A binder that settles on a protein surface must displace water from it. Burying nonpolar side chains pays well if the shapes match, but a buried polar group needs a new partner for the hydrogen bonds it gives up. The site considered here, on the very short patch repair endonuclease from Pseudomonadota, poses both problems at once, because its helices, strands and loops mix hydrocarbon side chains with charged ones.

The target sequence is: MGMNRSENMRRIRSKNTAPEMAVRRLAHGLGYRYRLHRKDIPGKPDLVFPGRRKVIFIHGCFWHQHPGCREGRPPKSNAAYWLPKLERNIERDKAALAQLAAARWEVLVIWECETKNHEATRQALLDFLGPPHLAGKGQ

The binder is a nanobody, which starts as: QVQLVESGGGLVQAEGSLRLSCLVSGDIFIFFRSGWYRQAPGKQREFVARITLADVPFYADSVRGRFTISKDNSKKTLYLQMGSLQPEDTAVYYCRLVNVVSYWGQGTQVTVSS

Folding the sequences together gives this model.
């Protein structure tokens, strides 16, 4: 069963989503400093860590077609409308990853369905970003 | 469904070379950091090498200069080129995809004879 148009449009929201807020809270609680929504960085990552030269994307599972995820399956209904849009977005994601690699940015992609597991997300942040600076201990 | 299939292992003489491959099913490969681990008989699984989405490699000290990790996004394949192999490199080699969730392959045996 494919999603209706109204549900699909809600999944396209790009800022301050519940998954985005969950990751930001975890990163802040761990003591990391970051900037949000930098338009000058390829792909407009959700979180930017300039001093570490690292970025994090938080991808909606439908819009970015999360492989192996139920929520990332292409819709069966209205496929002629949706498939070209989803394919274009996948190619845009690939291009952004290539541009970031060429500019020597490290990238972590977190899928929205994964953000529900707070401990796994927390561990992924620690593994990807490395130790928080001791200055963050003043939280 | 995500599956990781290692290949390229086998028996090789000391100072020889092998190239391991890890084929990843589906289109998830480009979204994961990926790497190789190994487990020798009677030992804990240990890190060998990893490569970031930005193609930055990292190596365990024991293999630095002898092993090269690489990937080919179009073939959805992770590689480990192993040179100057020594008997202590004998192990089952596993590929791993790392993100919030980790996926492991089933492993491929590498045996280095003296």
């Amino acid at each position: 069963m494919g999603m209706n148009r109204s549900e699909n449009m809600r999944r396209i929201r790009s800022k301050n989503t519940a998954p985005e807020m969950a990751v930001r809270r975890l990163a802040h609680g761990l003591g990391y400093r970051y900037r949000l929504h930098r338009k000058d960085i390829p792909g407009k990552p959700d979180l930017v860590f300039p001093g570490r030269r690292k970025v994090i994307f938080i991808h909606g599972c439908f819009w970015h077609q999360h492989p192996g995820c139920r929520e990332g399956r292409p819709p069966k209904s209205n496929a002629a409308y949706w498939l070209p849009k989803l394919e274009r977005n996948i190619e845009r994601d690939k291009a952004a990853l290539a541009q970031l690699a060429a500019a020597r940015w490290e990238v972590l992609v977190i899928w929205e369905c994964e953000t529900k597991n707070h401990e796994a997300t927390r561990q992924a942040l620690l593994d990807f970003l490395g130790p928080p600076h001791l200055a963050g201990k003043g939280q | 469904q995500v599956q990781l299939v290692e290949s390229g292992g086998g028996l090789v003489q000391a100072e020889g070379s092998l190239r391991l491959s890890c084929l990843v099913s589906g289109d998830i490969f480009i979204f994961f950091r990926s790497g190789w681990y190994r487990q020798a008989p009677g030992k804990q699984r240990e890190f060998v090498a990893r490569i970031t989405l930005a193609d930055v490699p990292f190596y365990a000290d024991s293999v630095r200069g002898r092993f090269t990790i690489s990937k080919d996004n179009s073939k959805k394949t992770l590689y480990l080129q192993m040179g100057s192999l020594q008997p202590e490199d004998t192990a089952v080699y596993y590929c791993r995809l790392v993100n919030v969730v980790s996926y492991w392959g089933q492993g491929t045996q590498v045996t280095v004879s003296s």

Residues are numbered sequentially along each chain, without an antibody numbering scheme. All structures and effects described here come from computation, and none from experiment. Each mutant is built on the working design, the best so far, and compared with it. Substitutions are always in the binder.

We begin with I30M and R33W, both in CDR1. I30 rests against target K94 and L97, while R33 forms a salt bridge with target D127 and touches F128. The modelled interaction gets much weaker, and the starting design stays. The mutant has no reliable predicted placement. Trading a charge pair for a bulky indole is a plausible cause, though the substitutions cannot be separated here.

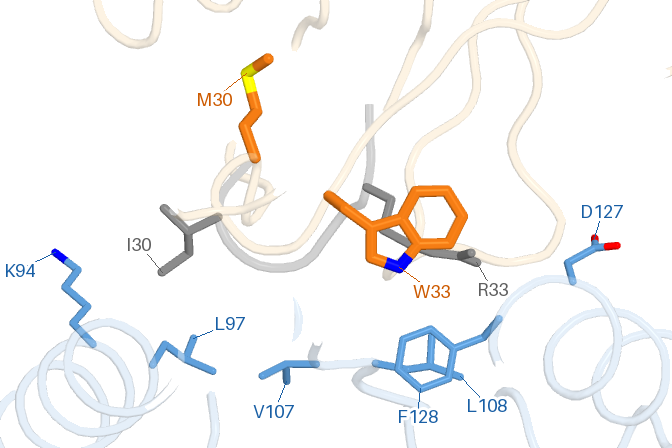
R33W and I30M near target K94, L97, D127 and F128, with old side chains in gray, new ones in orange and target residues in blue. These views use one predicted model apiece and draw its polar contacts as dashes; the description keeps to bonds found in a majority of the models.

V56S changes a CDR2 valine that only grazes target E106. The modelled interaction strengthens, and this mutant becomes the working design. The serine hydrogen-bonds to E106, so the likely gain is a donor beside a carboxylate that previously faced hydrocarbon.

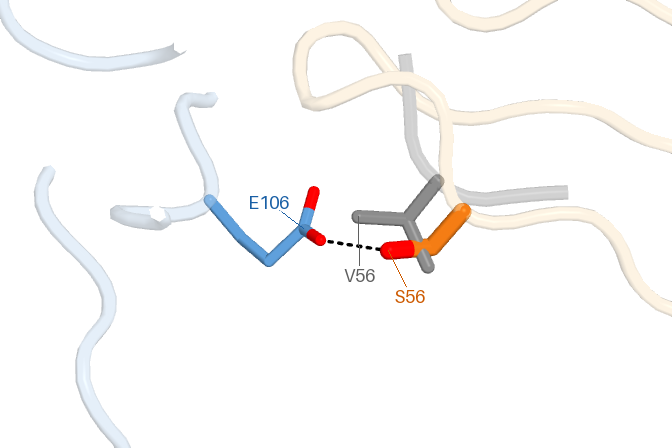
V56S beside target E106.

Next, I30M is paired with S56T. The isoleucine lies on target K94 and L97, and the serine bonds to target E106. The modelled interaction is essentially unchanged, so neither is adopted. Methionine covers the same residues, and threonine keeps the E106 bond while adding one to target R104, with no evident net benefit. This tolerance of methionine points to R33W as the likelier trouble in the first mutant.

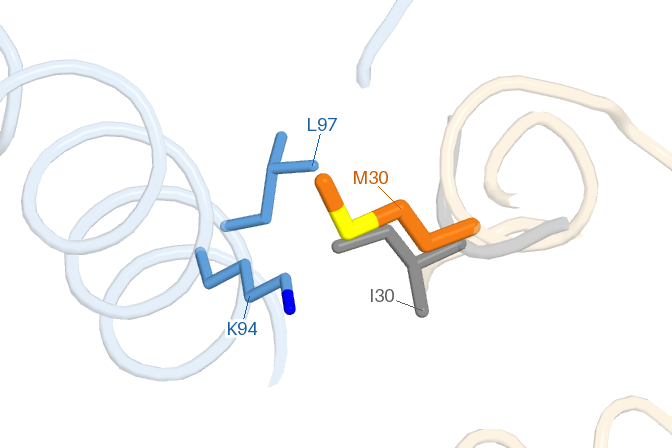
I30M with target K94 and L97.

F31H replaces a CDR1 phenyl ring that lies against target L97, V109 and W111. The result is a far weaker modelled interaction, and F31 stays. No dependable pose emerges. Histidine is aromatic too, but smaller and more polar, and probably a poor cover for this nonpolar patch.

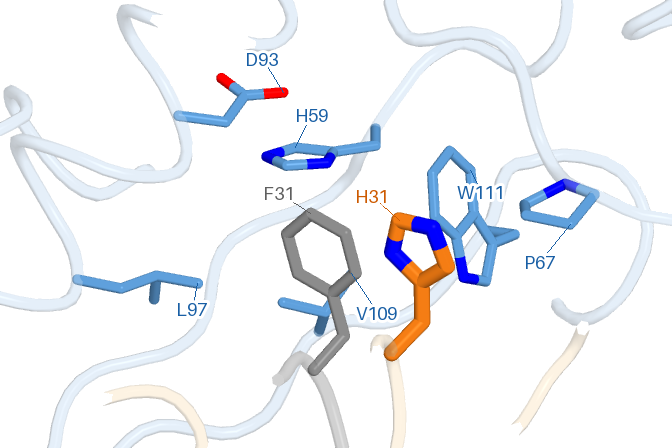
F31H among target H59, D93, L97, V109 and W111.

Now consider I28L with R33G. In the working design, I28 of CDR1 touches target P67, and R33 leans on target F128. The modelled interaction weakens sharply, and the pair is dropped. Leucine still meets P67, but glycine makes no lasting contact, and new CDR3 contacts with target T121 and E114 do not compensate. Both mutants lacking R33 fare badly, which suggests that it matters, although neither changes it alone.

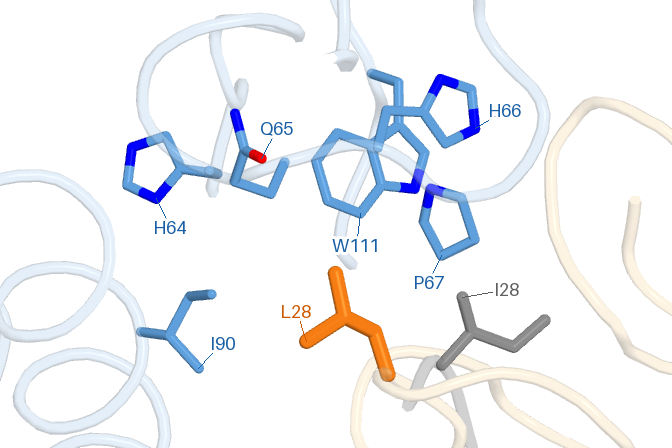
I28L near target Q65, H66 and P67.

L53I and A54T alter neighbours in CDR2, where L53 contacts target V107 and A54 contacts target A101 and E106. Together they make the modelled interaction stronger, and both are carried forward. I53 reaches target L97, V107 and L108. T54 fits against target L100, A101 and V107, and hydrogen-bonds to E106 and the backbone of W105. Smaller shifts occur elsewhere, including binder F31 meeting target H59. The β-branched side chains seem to fill this region better, but the credit belongs to the pair.

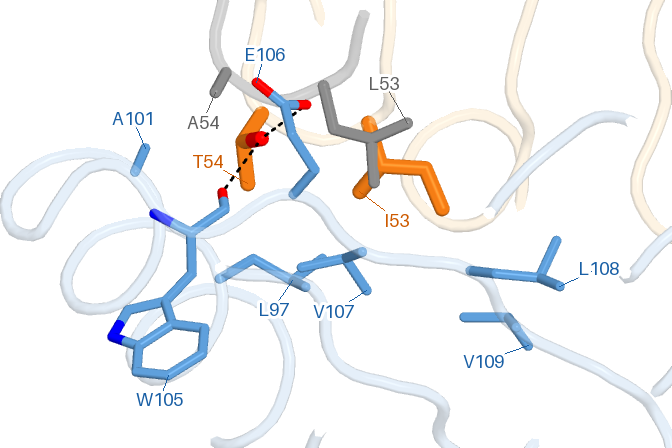
A54T and L53I with target L97, A101, W105, E106, V107 and L108.

F31S and I53V shorten two side chains. F31 now touches target H59, D93, L97, V109 and W111, and I53 touches target L97, V107 and L108. A much weaker modelled interaction follows, so the working design stands. The prediction finds no settled arrangement, presumably because too much nonpolar bulk has gone from around L97.

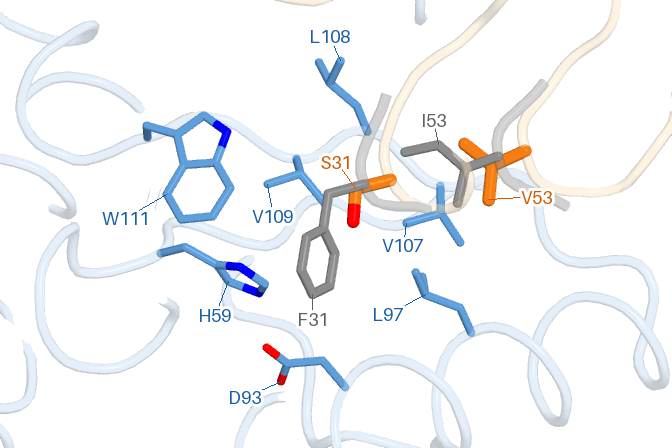
F31S and I53V near target L97, V107, V109 and W111.

F31V on its own puts a small hydrocarbon in place of the ring that spans target H59, D93, L97, V109 and W111. The modelled interaction falls steeply, and the substitution is discarded. Valine reaches only V109, and binder T54 loses touch with target L100. Hydrophobicity alone is apparently insufficient without the reach and flat face of the ring.

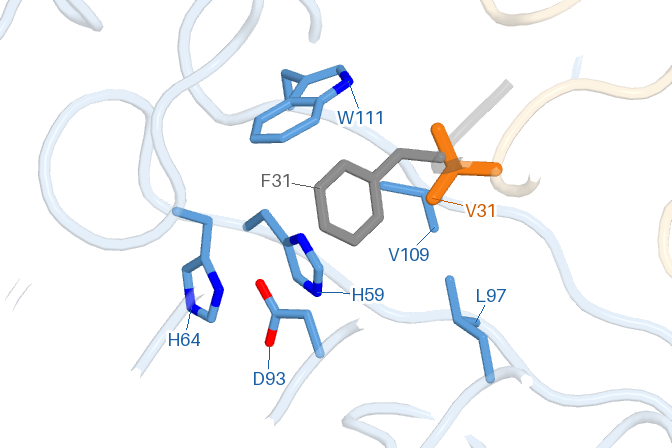
F31V with target H59, D93, L97, V109 and W111.

In CDR3, V101H replaces a valine that scarcely meets target E114. The modelled interaction holds about level, and V101 is retained. Histidine lies against target E114 and N117, and binder F31 picks up target I90. These added contacts bring no clear gain, perhaps because position 101 is peripheral.

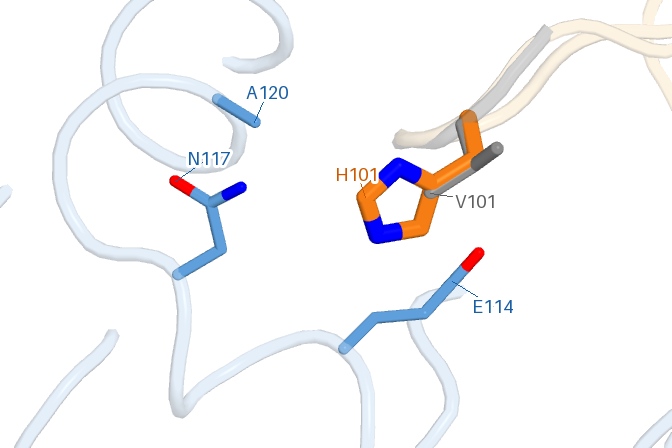
V101H near target E114, N117 and A120.

T54N exchanges one polar side chain for another. The threonine contacts target L100, A101 and V107 and bonds to E106 and the W105 backbone. This leaves the modelled interaction far weaker, so T54 remains. Asparagine keeps the backbone bond and touches A101 and E106, but loses the E106 hydrogen bond and the L100 and V107 contacts. Threonine probably suits the spot because it offers a methyl and a hydroxyl in one compact group.

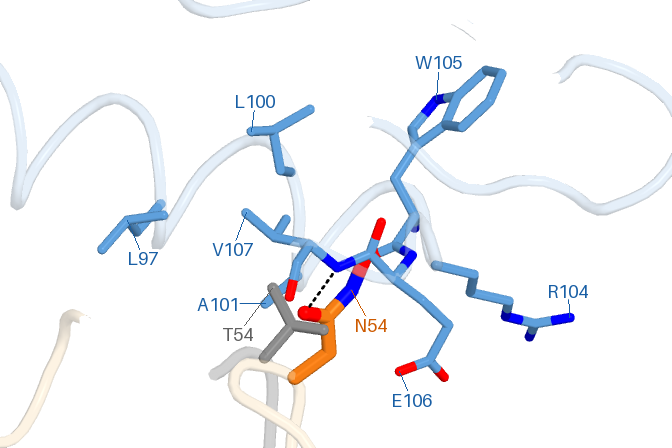
T54N among target L100, A101, W105, E106 and V107.

F31L comes with I53K. The old residues share target L97, with F31 also on target H59, D93, V109 and W111, and I53 on target V107 and L108. The modelled interaction is greatly weakened, and neither substitution is kept. There is no trustworthy pose to inspect. Losing the ring could be responsible, as could placing a charge among hydrocarbons.

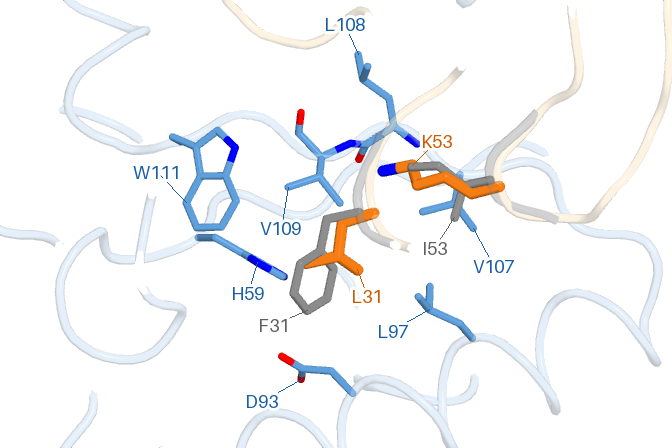
F31L and I53K, overlaid on the earlier design's pose, near target L97, V107, V109 and W111.

The next mutant combines F31Y with T52S. F31 occupies its patch between target H59, D93, L97, V109 and W111, while T52 of CDR2 both touches and hydrogen-bonds to target E106. The modelled interaction gets stronger, giving a new working design. Tyrosine keeps H59, V109 and W111, exchanges L97 for target H64, and hydrogen-bonds to D93. Serine keeps the E106 bond with less packing. Preserving the ring while giving D93 a partner is an attractive explanation, though T52S may contribute.

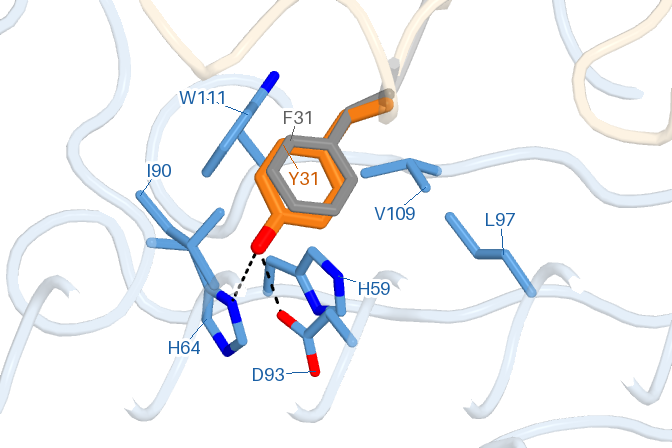
F31Y with target H59, H64, D93, L97, V109 and W111.

I30R and V98G change the isoleucine on target K94 and L97 and a CDR3 valine with no regular target contact. The modelled interaction weakens, and both are set aside. Arginine still touches K94 and L97, but brings its positive charge close to the lysine's. Binder Y31 trades target V109 for L97, and binder V101 gains a backbone hydrogen bond to target E114. Repulsion is a likely cost, although G98, which also makes no steady contact, might loosen its loop.

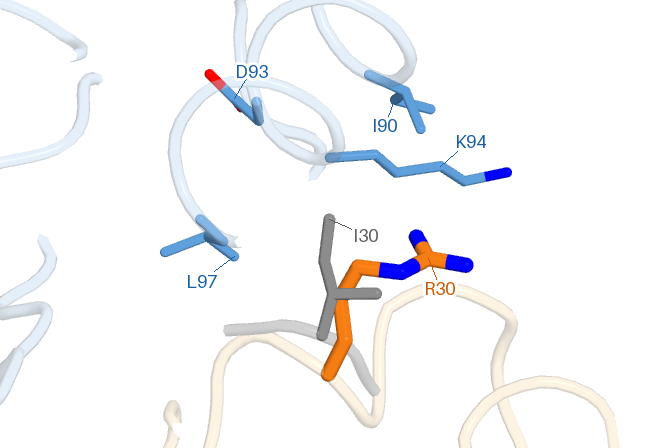
I30R near target D93, K94 and L97.

I30R is also tried with F32K, replacing the isoleucine on target K94 and L97 and a CDR1 ring on target P67. Here the modelled interaction is weaker, and the working design is unchanged. K32 forms a salt bridge with target E114, but R30 sits near the like charge of K94 and lacks the L97 contact. Binder Y31 shifts, losing target H59 and its bond to D93. The new charge pair seemingly cannot repay these disturbances.

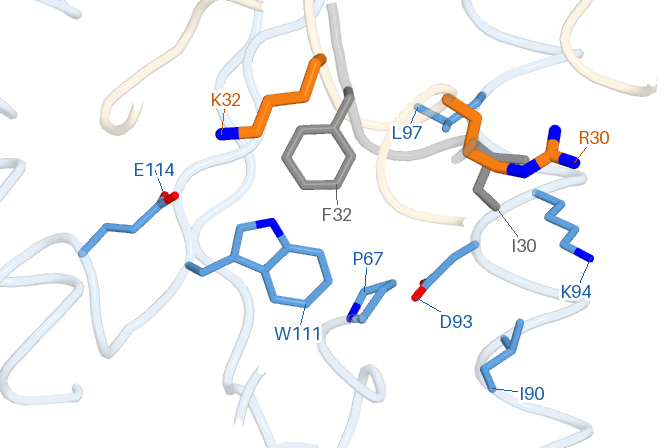
I30R and F32K with target P67, K94, L97 and E114.

F32K with V101T replaces the ring on target P67 and the valine that brushes target E114. The modelled interaction loses strength, so the pair is left out. Both new residues engage E114, lysine by a salt bridge and threonine by a hydrogen bond. However, binder R33 loses its salt bridge to target D127, and both R33 and I53 leave target L108. Drawing the binder toward E114 may cost better contacts elsewhere.

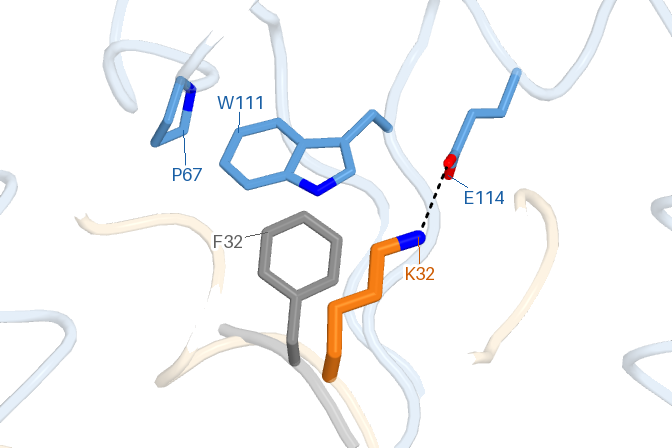
F32K near target P67, W111 and E114.

The best design overall carries F31Y, T52S, L53I, A54T and V56S. Its modelled interaction is much stronger than that of the start, and its interface is predicted with confidence.

Its sequence is: QVQLVESGGGLVQAEGSLRLSCLVSGDIFIYFRSGWYRQAPGKQREFVARISITDSPFYADSVRGRFTISKDNSKKTLYLQMGSLQPEDTAVYYCRLVNVVSYWGQGTQVTVSS

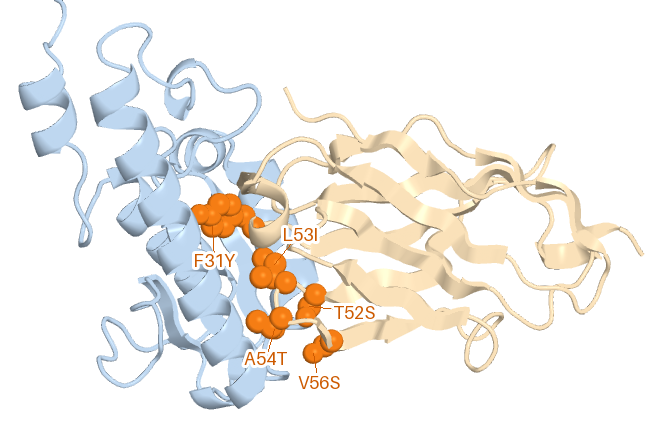
The final complex, with the target in pale blue, the binder in pale orange and the side chains that differ from the start as orange spheres.

What does this target want from a binder? The predictions favor a large aromatic ring at binder position 31, over target V109 and W111, with tyrosine also able to bond to D93. In CDR2 they favor isoleucine at 53 against target L97, V107 and L108, threonine at 54, and small hydroxyl side chains at 52 and 56 around target E106. They also favor keeping R33 near target D127, an uncharged, nonpolar residue at 30, and F32 on target P67, though that evidence comes from paired substitutions. Binder N99, bonded to the target V109 backbone, and V100, against target I110, E114 and A120, complete the interface but are never varied.

The predictions discourage histidine or small side chains at 31, asparagine at 54, and positive charge beside target K94. Extra contacts with target E114 bring no predicted net gain in these mutants, so a new bond is best judged together with whatever it displaces.